Interviewer: The target is a DUF952 domain-containing protein from Actinomycetota, possibly just one domain of it, and the binder is a nanobody of 126 residues.

The target sequence: MIFHIADRDRWLRSCVEGSYTASTTGVELADEGFIHLSTPQQVPGVVERFYRGMTNLVLLHVDETRLTAPLVYEQLAGAPEPFPHLYGPLNIDAVVHIDDPFPPPTLSVRTG

The starting nanobody: QVQLVESGGGLVQAGGSLRLSCAASGRTSSIYVMGWFRQAPGKEREIVGAIEWDGGSTYYADSVRGRVTISRDYAQNTVYLQMNSLKPEDTAVYYCAAVGIDYLGGSTLFRFKNYWGQGTQVTVSS

A model of the two together, with the target as the first chain:
């Protein structure tokens, strides 16, 4: 199981269109050349580095055996470990679970 | 397992307004997202907008920015597309679409299912 952090509005559009072409915050597949994905262990670090303080996010759970575009685990220069990179659109039917909202809300108690 | 029926299409003058409806039936509890597409003659089908069914979050394509509103009647399983300030280039067949969730037996994993309506013609005259 691998994961993708998505803007909720972009995800809604992609659900009805049948494919998803955003990579990271504000970066398109066409510009980056691939979609960034994460292993379960990599998600907290990606949140802190690239999505800190952002709202309106969902976490897509992706079954890599259902992907139609090439998936390559590769360590690019400056990265501490290999990351899964999807070289093409994310087909919607590869998504098998969604966390919404993401990150999950923290319980807060406010007094007066 | 979800059936979608559009209504409300027709002929309207430029500058006018029109409200499209899409009634869902069948396994409507599985609906996750509903949306509207359109296809003008000689053009590819394009998204108009979408709504997340439970939360009500909406998305609108730039081509219709500020001129359309998607809303839903949760109790009637119906999504609406309100179109205002219509232009001749809005002439198209408008399609309702839905994305449903089917859970795999004995699992928290799911698959998406896509459903389409038959389309309804909107014609905007000058």
């Amino acid at each position: 199981m691998i994961f993708h952090i998505a803007d909720r509005d972009r995800w809604l559009r992609s659900c009805v269109e049948g494919s998803y072409t955003a990579s990271t915050t504000g970066v398109e597949l066409a510009d980056e050349g691939f979609i960034h994905l994460s292993t379960p262990q990599q998600v907290p670090g990606v949140v802190e580095r690239f999505y800190r303080g952002m709202t309106n996010l969902v976490l897509l759970h992706v079954d890599e055996t259902r992907l139609t575009a090439p998936l390559v685990y590769e360590q690019l220069a400056g990265a501490p470990e290999p990351f899964p990179h999807l070289y093409g659109p994310l087909n919607i039917d590869a998504v098998v679970h969604i966390d919404d909202p993401f990150p999950p809300p923290t319980l807060s108690v406010r007094t007066g | 397992q979800v059936q979608l029926v559009e209504s409300g299409g027709g002929l309207v003058q430029a500058g006018g307004s029109l409200r499209l409806s899409c009634a869902a039936s069948g396994r409507t509890s599985s609906i996750y997202v509903m949306g509207w597409f359109r296809q003008a003659p000689g053009k590819e089908r394009e998204i108009v907008g979408a709504i997340e069914w439970d939360g009500g979050s909406t998305y609108y394509a730039d081509s219709v920015r500020g001129r359309v509103t998607i809303s839903r009647d949760y109790a009637q399983n119906t999504v609406y597309l309100q179109m205002n300030s219509l232009k001749p280039e809005d002439t198209a067949v408008y399609y309702c679409a839905a994305v449903g969730i089917d859970y795999l037996g004995g699992s928290t994993l799911f698959r998406f299912k896509n459903y389409w309506g038959q389309g309804t013609q909107v014609t905007v005259s000058s």

Where does it sit on the target?

Designer: Along a helical stretch from Arg8 to Glu17 and a nearby strand, Val96 to Ile98. Numbering is sequential along each chain, with no antibody scheme. Every structure and outcome here is a prediction, and none is measured. Each mutant is compared with the reference, the best design so far.

Interviewer: Take binder Phe110 to Lys, in CDR3.

Designer: The substitution is predicted to be strongly deleterious. Phe110 lies against target Val96, His97 and Ile98, with a backbone-to-backbone hydrogen bond to Val96. With lysine, the nanobody cannot be placed reliably. A charged tip probably suits this largely nonpolar strand poorly.

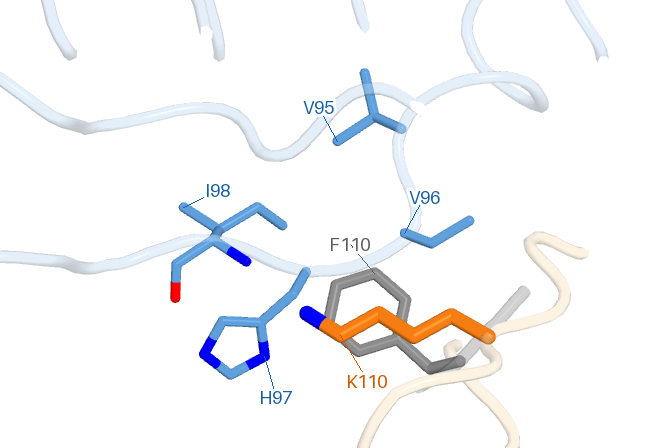
Phe110 to Lys beside target Val96, His97 and Ile98, with the old side chain gray, the new one orange and target residues blue. Each close-up shows one of several predicted models, with close polar atoms joined by dashes; the description keeps to bonds found in a majority of the models.

Interviewer: And Phe112 to Arg, in the same loop?

Designer: That mutant ranks far lower. Phe112 nestles among target Trp11, Ile92, Val95 and Ile98, a hydrophobic patch joining helix and strand. Arginine leaves no trustworthy model of the complex, presumably because burying a charge there is costly.

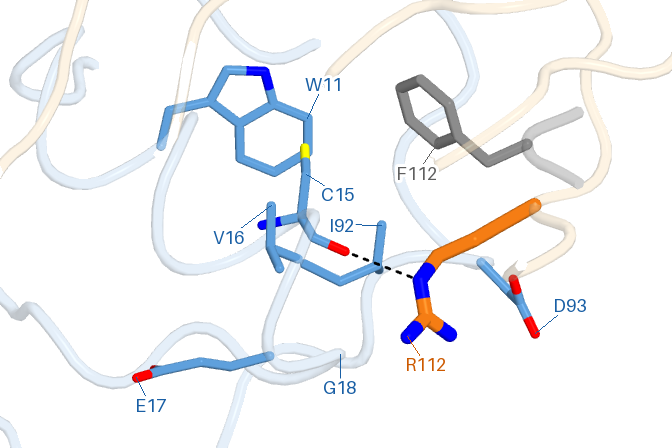
Phe112 to Arg, with target Trp11, Cys15 and Ile92.

Interviewer: What about Leu104 to Thr, also in CDR3?

Designer: It is predicted to be neutral, so the reference stays. Leu104 only grazes target Arg66, and threonine makes no lasting contact. Binder Phe110 picks up target Val95, without an evident benefit.

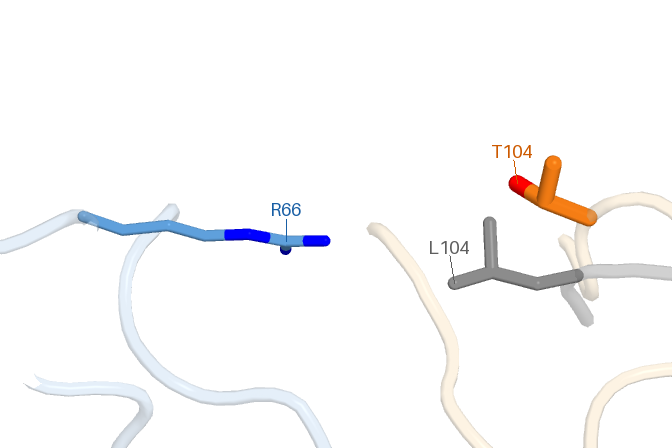
Leu104 to Thr, with target Arg66.

Interviewer: In CDR1, how does Tyr32 to Trp fare?

Designer: It underperforms badly in silico. Tyr32 hydrogen-bonds to target Trp11 and rests against that residue, Cys15 and Ile98. With tryptophan, the binding arrangement becomes uncertain. The larger ring may not fit, and it lacks tyrosine's hydroxyl.

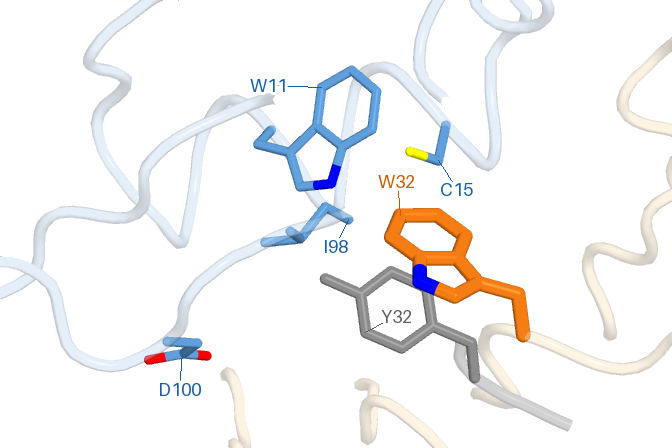
Tyr32 to Trp, with target Trp11, Cys15 and Ile98.

Interviewer: Asn114 to Arg, back in CDR3?

Designer: This is computed to be favorable, and the mutant becomes the reference. Asn114 just brushes target Cys15, whereas arginine reaches Gly18, in the loop after the helix. Binder Tyr32 loses its packing with Trp11 but keeps the hydrogen bond. The longer reach may be what helps.

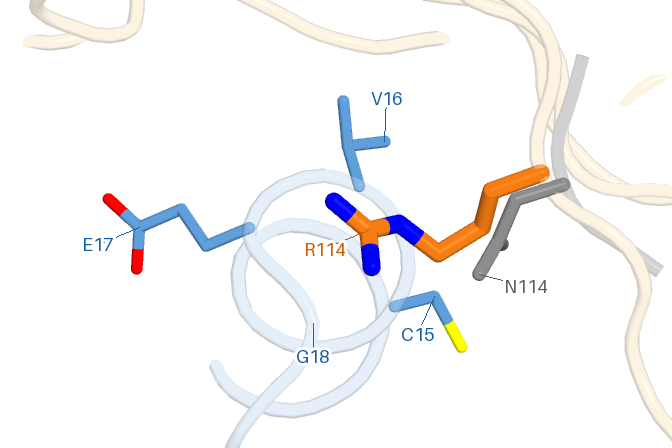
Asn114 to Arg, with target Cys15 through Gly18.

Interviewer: With Arg114 in place, what does Phe112 to Pro do?

Designer: The mutant ranks lower. Of the patch that phenylalanine covers, proline touches only target Ile92, giving up Trp11, Val95 and Ile98. It is nonpolar but probably too small to span the patch, and it also constrains the backbone.

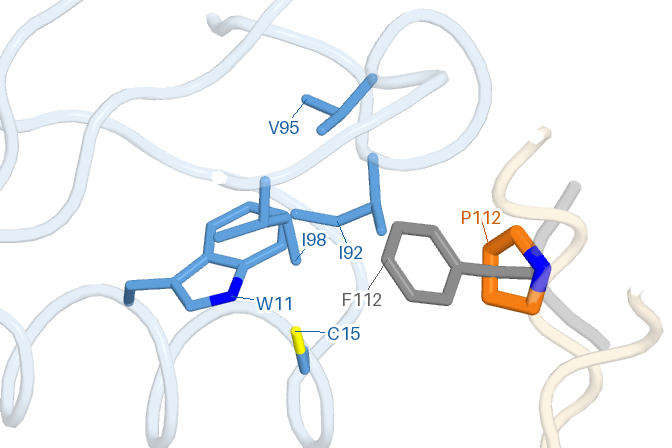
Phe112 to Pro, with target Trp11, Ile92, Val95 and Ile98.

Interviewer: Suppose Tyr32 goes to Leu.

Designer: That is computed to be highly unfavorable. Tyrosine's hydrogen bond to target Trp11 and its contacts with Cys15 and Ile98 give way to an unreliable model. Leucine's side chain cannot hydrogen-bond, which suggests that hydrophobicity alone is insufficient here.

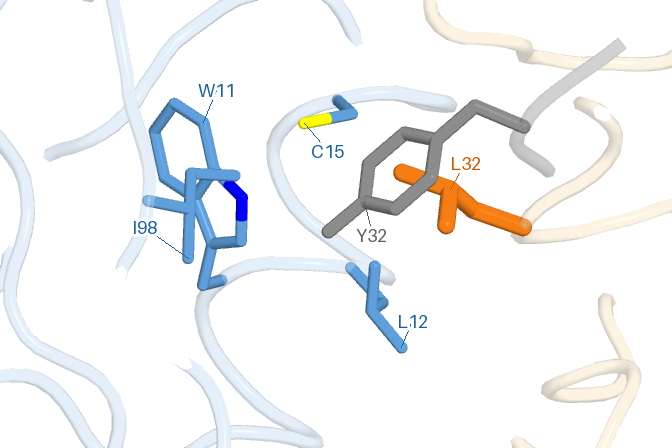
Tyr32 to Leu, with target Trp11, Cys15 and Ile98.

Interviewer: And Phe110 to Ser?

Designer: Serine underperforms by a wide margin in silico. The contacts with target Val96, His97 and Ile98 disappear, along with the backbone bond to Val96. A backbone hydrogen bond to target Arg66 appears, and binder Tyr32 regains its packing with Trp11, but these do not compensate. A substantial nonpolar side chain may be what holds this backbone against the strand.

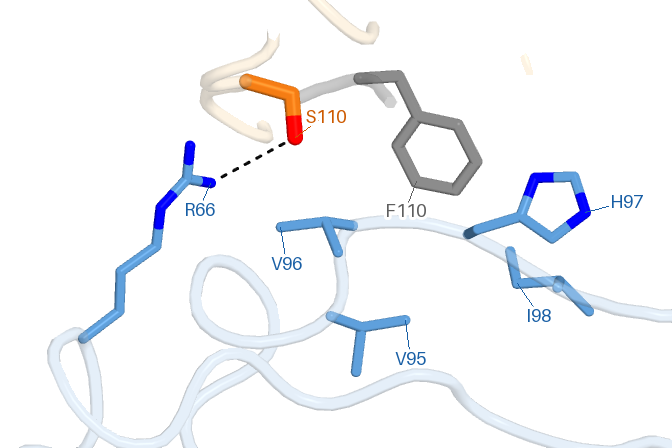
Phe110 to Ser, with target Arg66, Val96, His97 and Ile98.

Interviewer: Over in CDR2, what comes of Tyr59 to Ile?

Designer: It is predicted to be beneficial and is carried forward. In the reference, Tyr59 leans on target Arg13, while isoleucine touches both Arg13 and Asp9. Binder Tyr32 also gains contact with target Leu12, and binder Ala50 with Val16. The more compact side chain may let the nanobody settle closer to the helix.

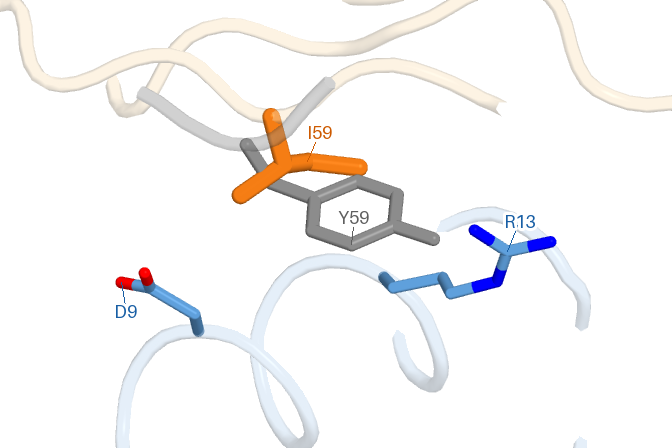
Tyr59 to Ile, with target Asp9 and Arg13.

Interviewer: How about Thr108 to Leu, in CDR3?

Designer: The ranking is essentially unchanged, and threonine stays. Both residues make a backbone hydrogen bond to target His97. That bond does not use the binder's side chain, which likely explains the tolerance.

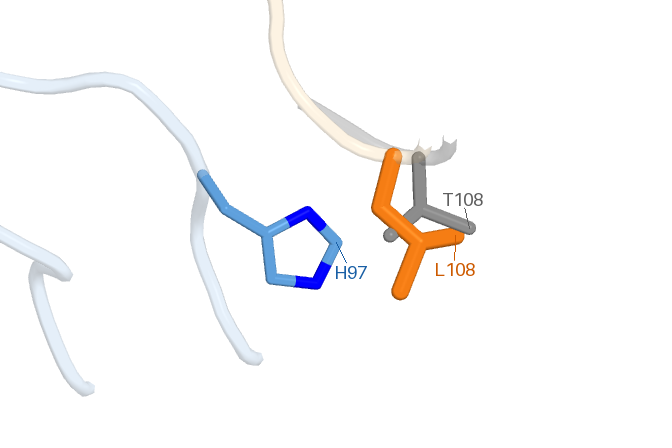
Thr108 to Leu, with target His97.

Interviewer: Glu52, in CDR2, to Tyr?

Designer: This mutant outperforms the reference by a large margin in silico and replaces it. Glu52 forms a salt bridge with target Arg8 and touches Leu12. Tyrosine gives up the bridge, hydrogen-bonds to the Arg8 backbone and lies against both Arg8 and Leu12. Binder Val33, Ala50 and Ile59 all gain contact with Leu12, though Tyr32 loses it and Arg114 leaves Gly18.

Interviewer: Why would that trade pay?

Designer: Probably because enclosing the hydrophobic Leu12 is worth more than a salt bridge, for which water competes. Removing the negative charge may help too, since Glu52 sits near target Asp100 in the starting design.

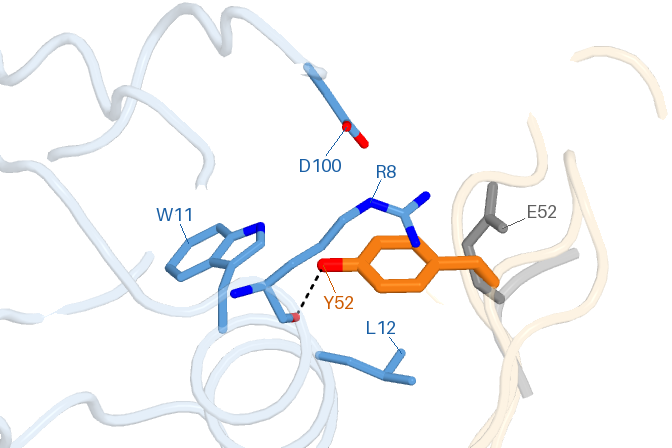
Glu52 to Tyr, with target Arg8, Leu12 and Asp100.

Interviewer: What happens with Gly35 to Leu, in CDR1?

Designer: It is predicted to be severely deleterious. Glycine scarcely meets target Val16, while leucine presses on Leu12 and Val16, and the nanobody shifts. Binder Phe37 gains target Arg13 and binder Tyr52 bonds to Asp100, but Tyr32 loses its Trp11 hydrogen bond and Cys15 contact, and Val33 loses Val16. The added bulk seems to push the helix out of its seat.

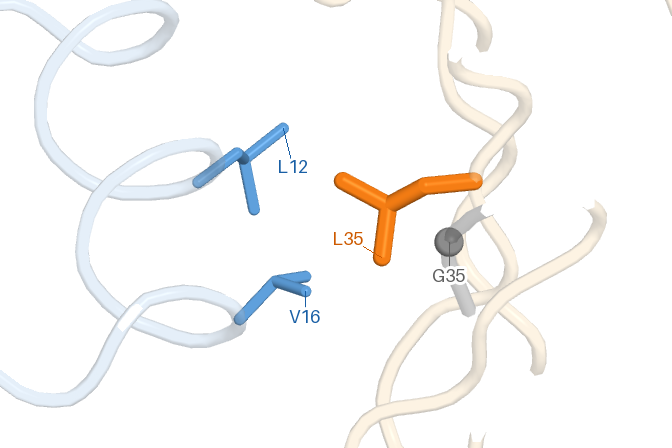
Gly35 to Leu, with target Leu12 and Val16.

Interviewer: And Phe110 to Met?

Designer: The two rank about level, so phenylalanine is retained. Methionine keeps the backbone bond to target Val96 and the contacts with Val96, His97 and Ile98. Elsewhere, binder Arg114 moves a hydrogen bond from the Cys15 backbone to that of Glu17, and Phe112 loses Cys15. Taken with lysine and serine, this suggests the position needs nonpolar bulk, aromatic or otherwise.

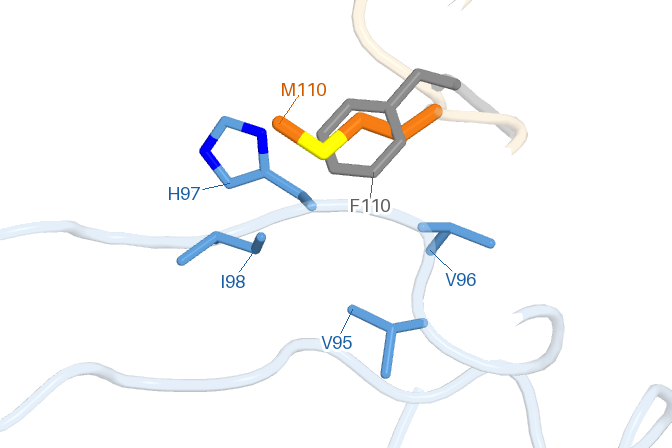
Phe110 to Met, with target Val96, His97 and Ile98.

Interviewer: What about Tyr52 to Asp?

Designer: It is computed to be very unfavorable. Aspartate forms a salt bridge with target Arg8 but loses tyrosine's backbone bond and its packing with Arg8 and Leu12. Binder Ala50 and Ile59 also release Leu12, and Phe112 releases Cys15. Gains by binder Tyr32 at Leu12, and by Arg114 at Glu17 and Gly18, fall short. As with glutamate, pairing charges appears to matter less than covering the helix.

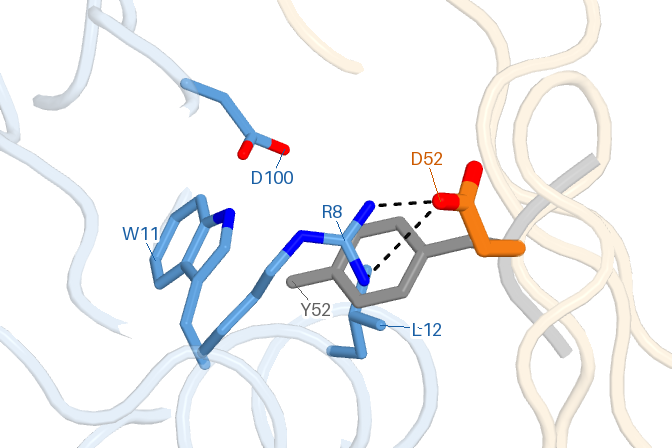
Tyr52 to Asp, with target Arg8, Leu12 and Asp100.

Interviewer: Leu109 to Glu, in CDR3?

Designer: The prediction is neutral, and the reference stands. Glutamate touches target Val96 just as leucine does. Its methylene groups may supply that contact while the charge stays in water.

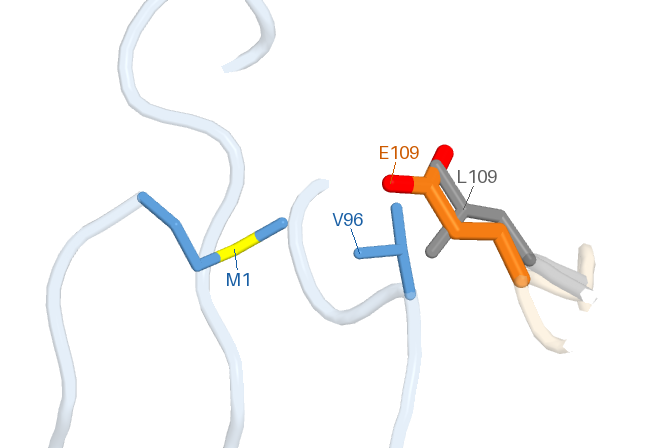
Leu109 to Glu, with target Met1 and Val96.

Interviewer: How does Tyr32 to Ile compare?

Designer: It ranks much lower. Where tyrosine bonds to target Trp11 and touches Cys15 and Ile98, isoleucine yields no dependable placement at all. Alongside tryptophan and leucine, this points to a need for tyrosine's shape, its hydroxyl or both; these mutants cannot separate the two.

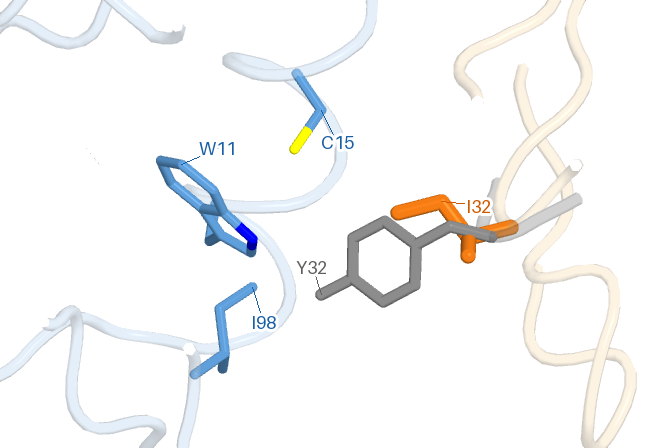
Tyr32 to Ile, with target Trp11, Cys15 and Ile98.

Interviewer: And Leu104 to Trp?

Designer: It makes no appreciable difference in silico and is not kept. Leucine's glancing contact with target Arg66 goes, and tryptophan finds no stable partner. Binder Phe110 again picks up Val95. With both a smaller and a larger residue neutral, this position seems peripheral.

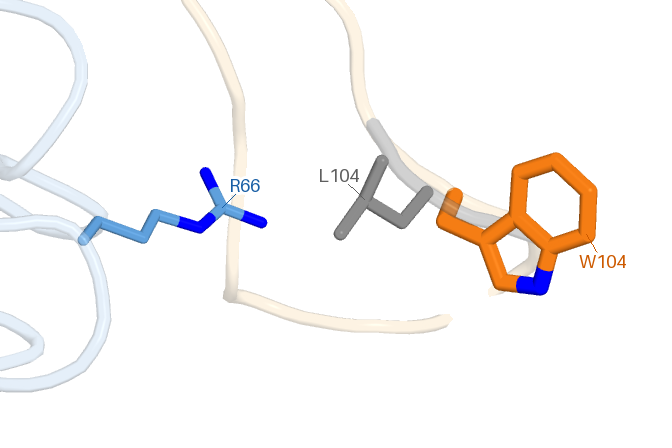
Leu104 to Trp, with target Arg66.

Interviewer: Which design is best overall?

Designer: The one combining Asn114 to Arg, Tyr59 to Ile and Glu52 to Tyr. It ranks far higher than the start, and its interface is modelled with confidence.

Its sequence: QVQLVESGGGLVQAGGSLRLSCAASGRTSSIYVMGWFRQAPGKEREIVGAIYWDGGSTIYADSVRGRVTISRDYAQNTVYLQMNSLKPEDTAVYYCAAVGIDYLGGSTLFRFKRYWGQGTQVTVSS

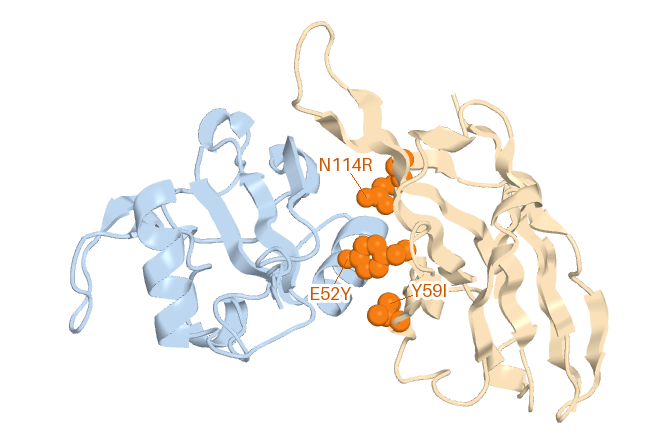
The final complex, with the target pale blue, the binder pale orange and the side chains that differ from the start as orange spheres.

Interviewer: So what does this target want from a binder?

Designer: The predictions favor close, mostly nonpolar coverage of the helix and strand. On the binder, that means tyrosine at 32 to bond with target Trp11, a large hydrophobic residue such as phenylalanine at 112 for the patch around Trp11 and Ile92, and phenylalanine or methionine at 110 along Val96 to Ile98. Tyrosine at 52 and isoleucine at 59 help enclose target Leu12, and arginine at 114 reaches the helix end, bonding to the Cys15 and Val16 backbone in the final model. Binder positions 104, 108 and 109 tolerate the substitutions tried. The predictions disfavor replacing Tyr32, positive charges or small residues at 110 and 112, acidic residues at 52 despite their salt bridge, and bulk at 35, where glycine seems to leave the helix room.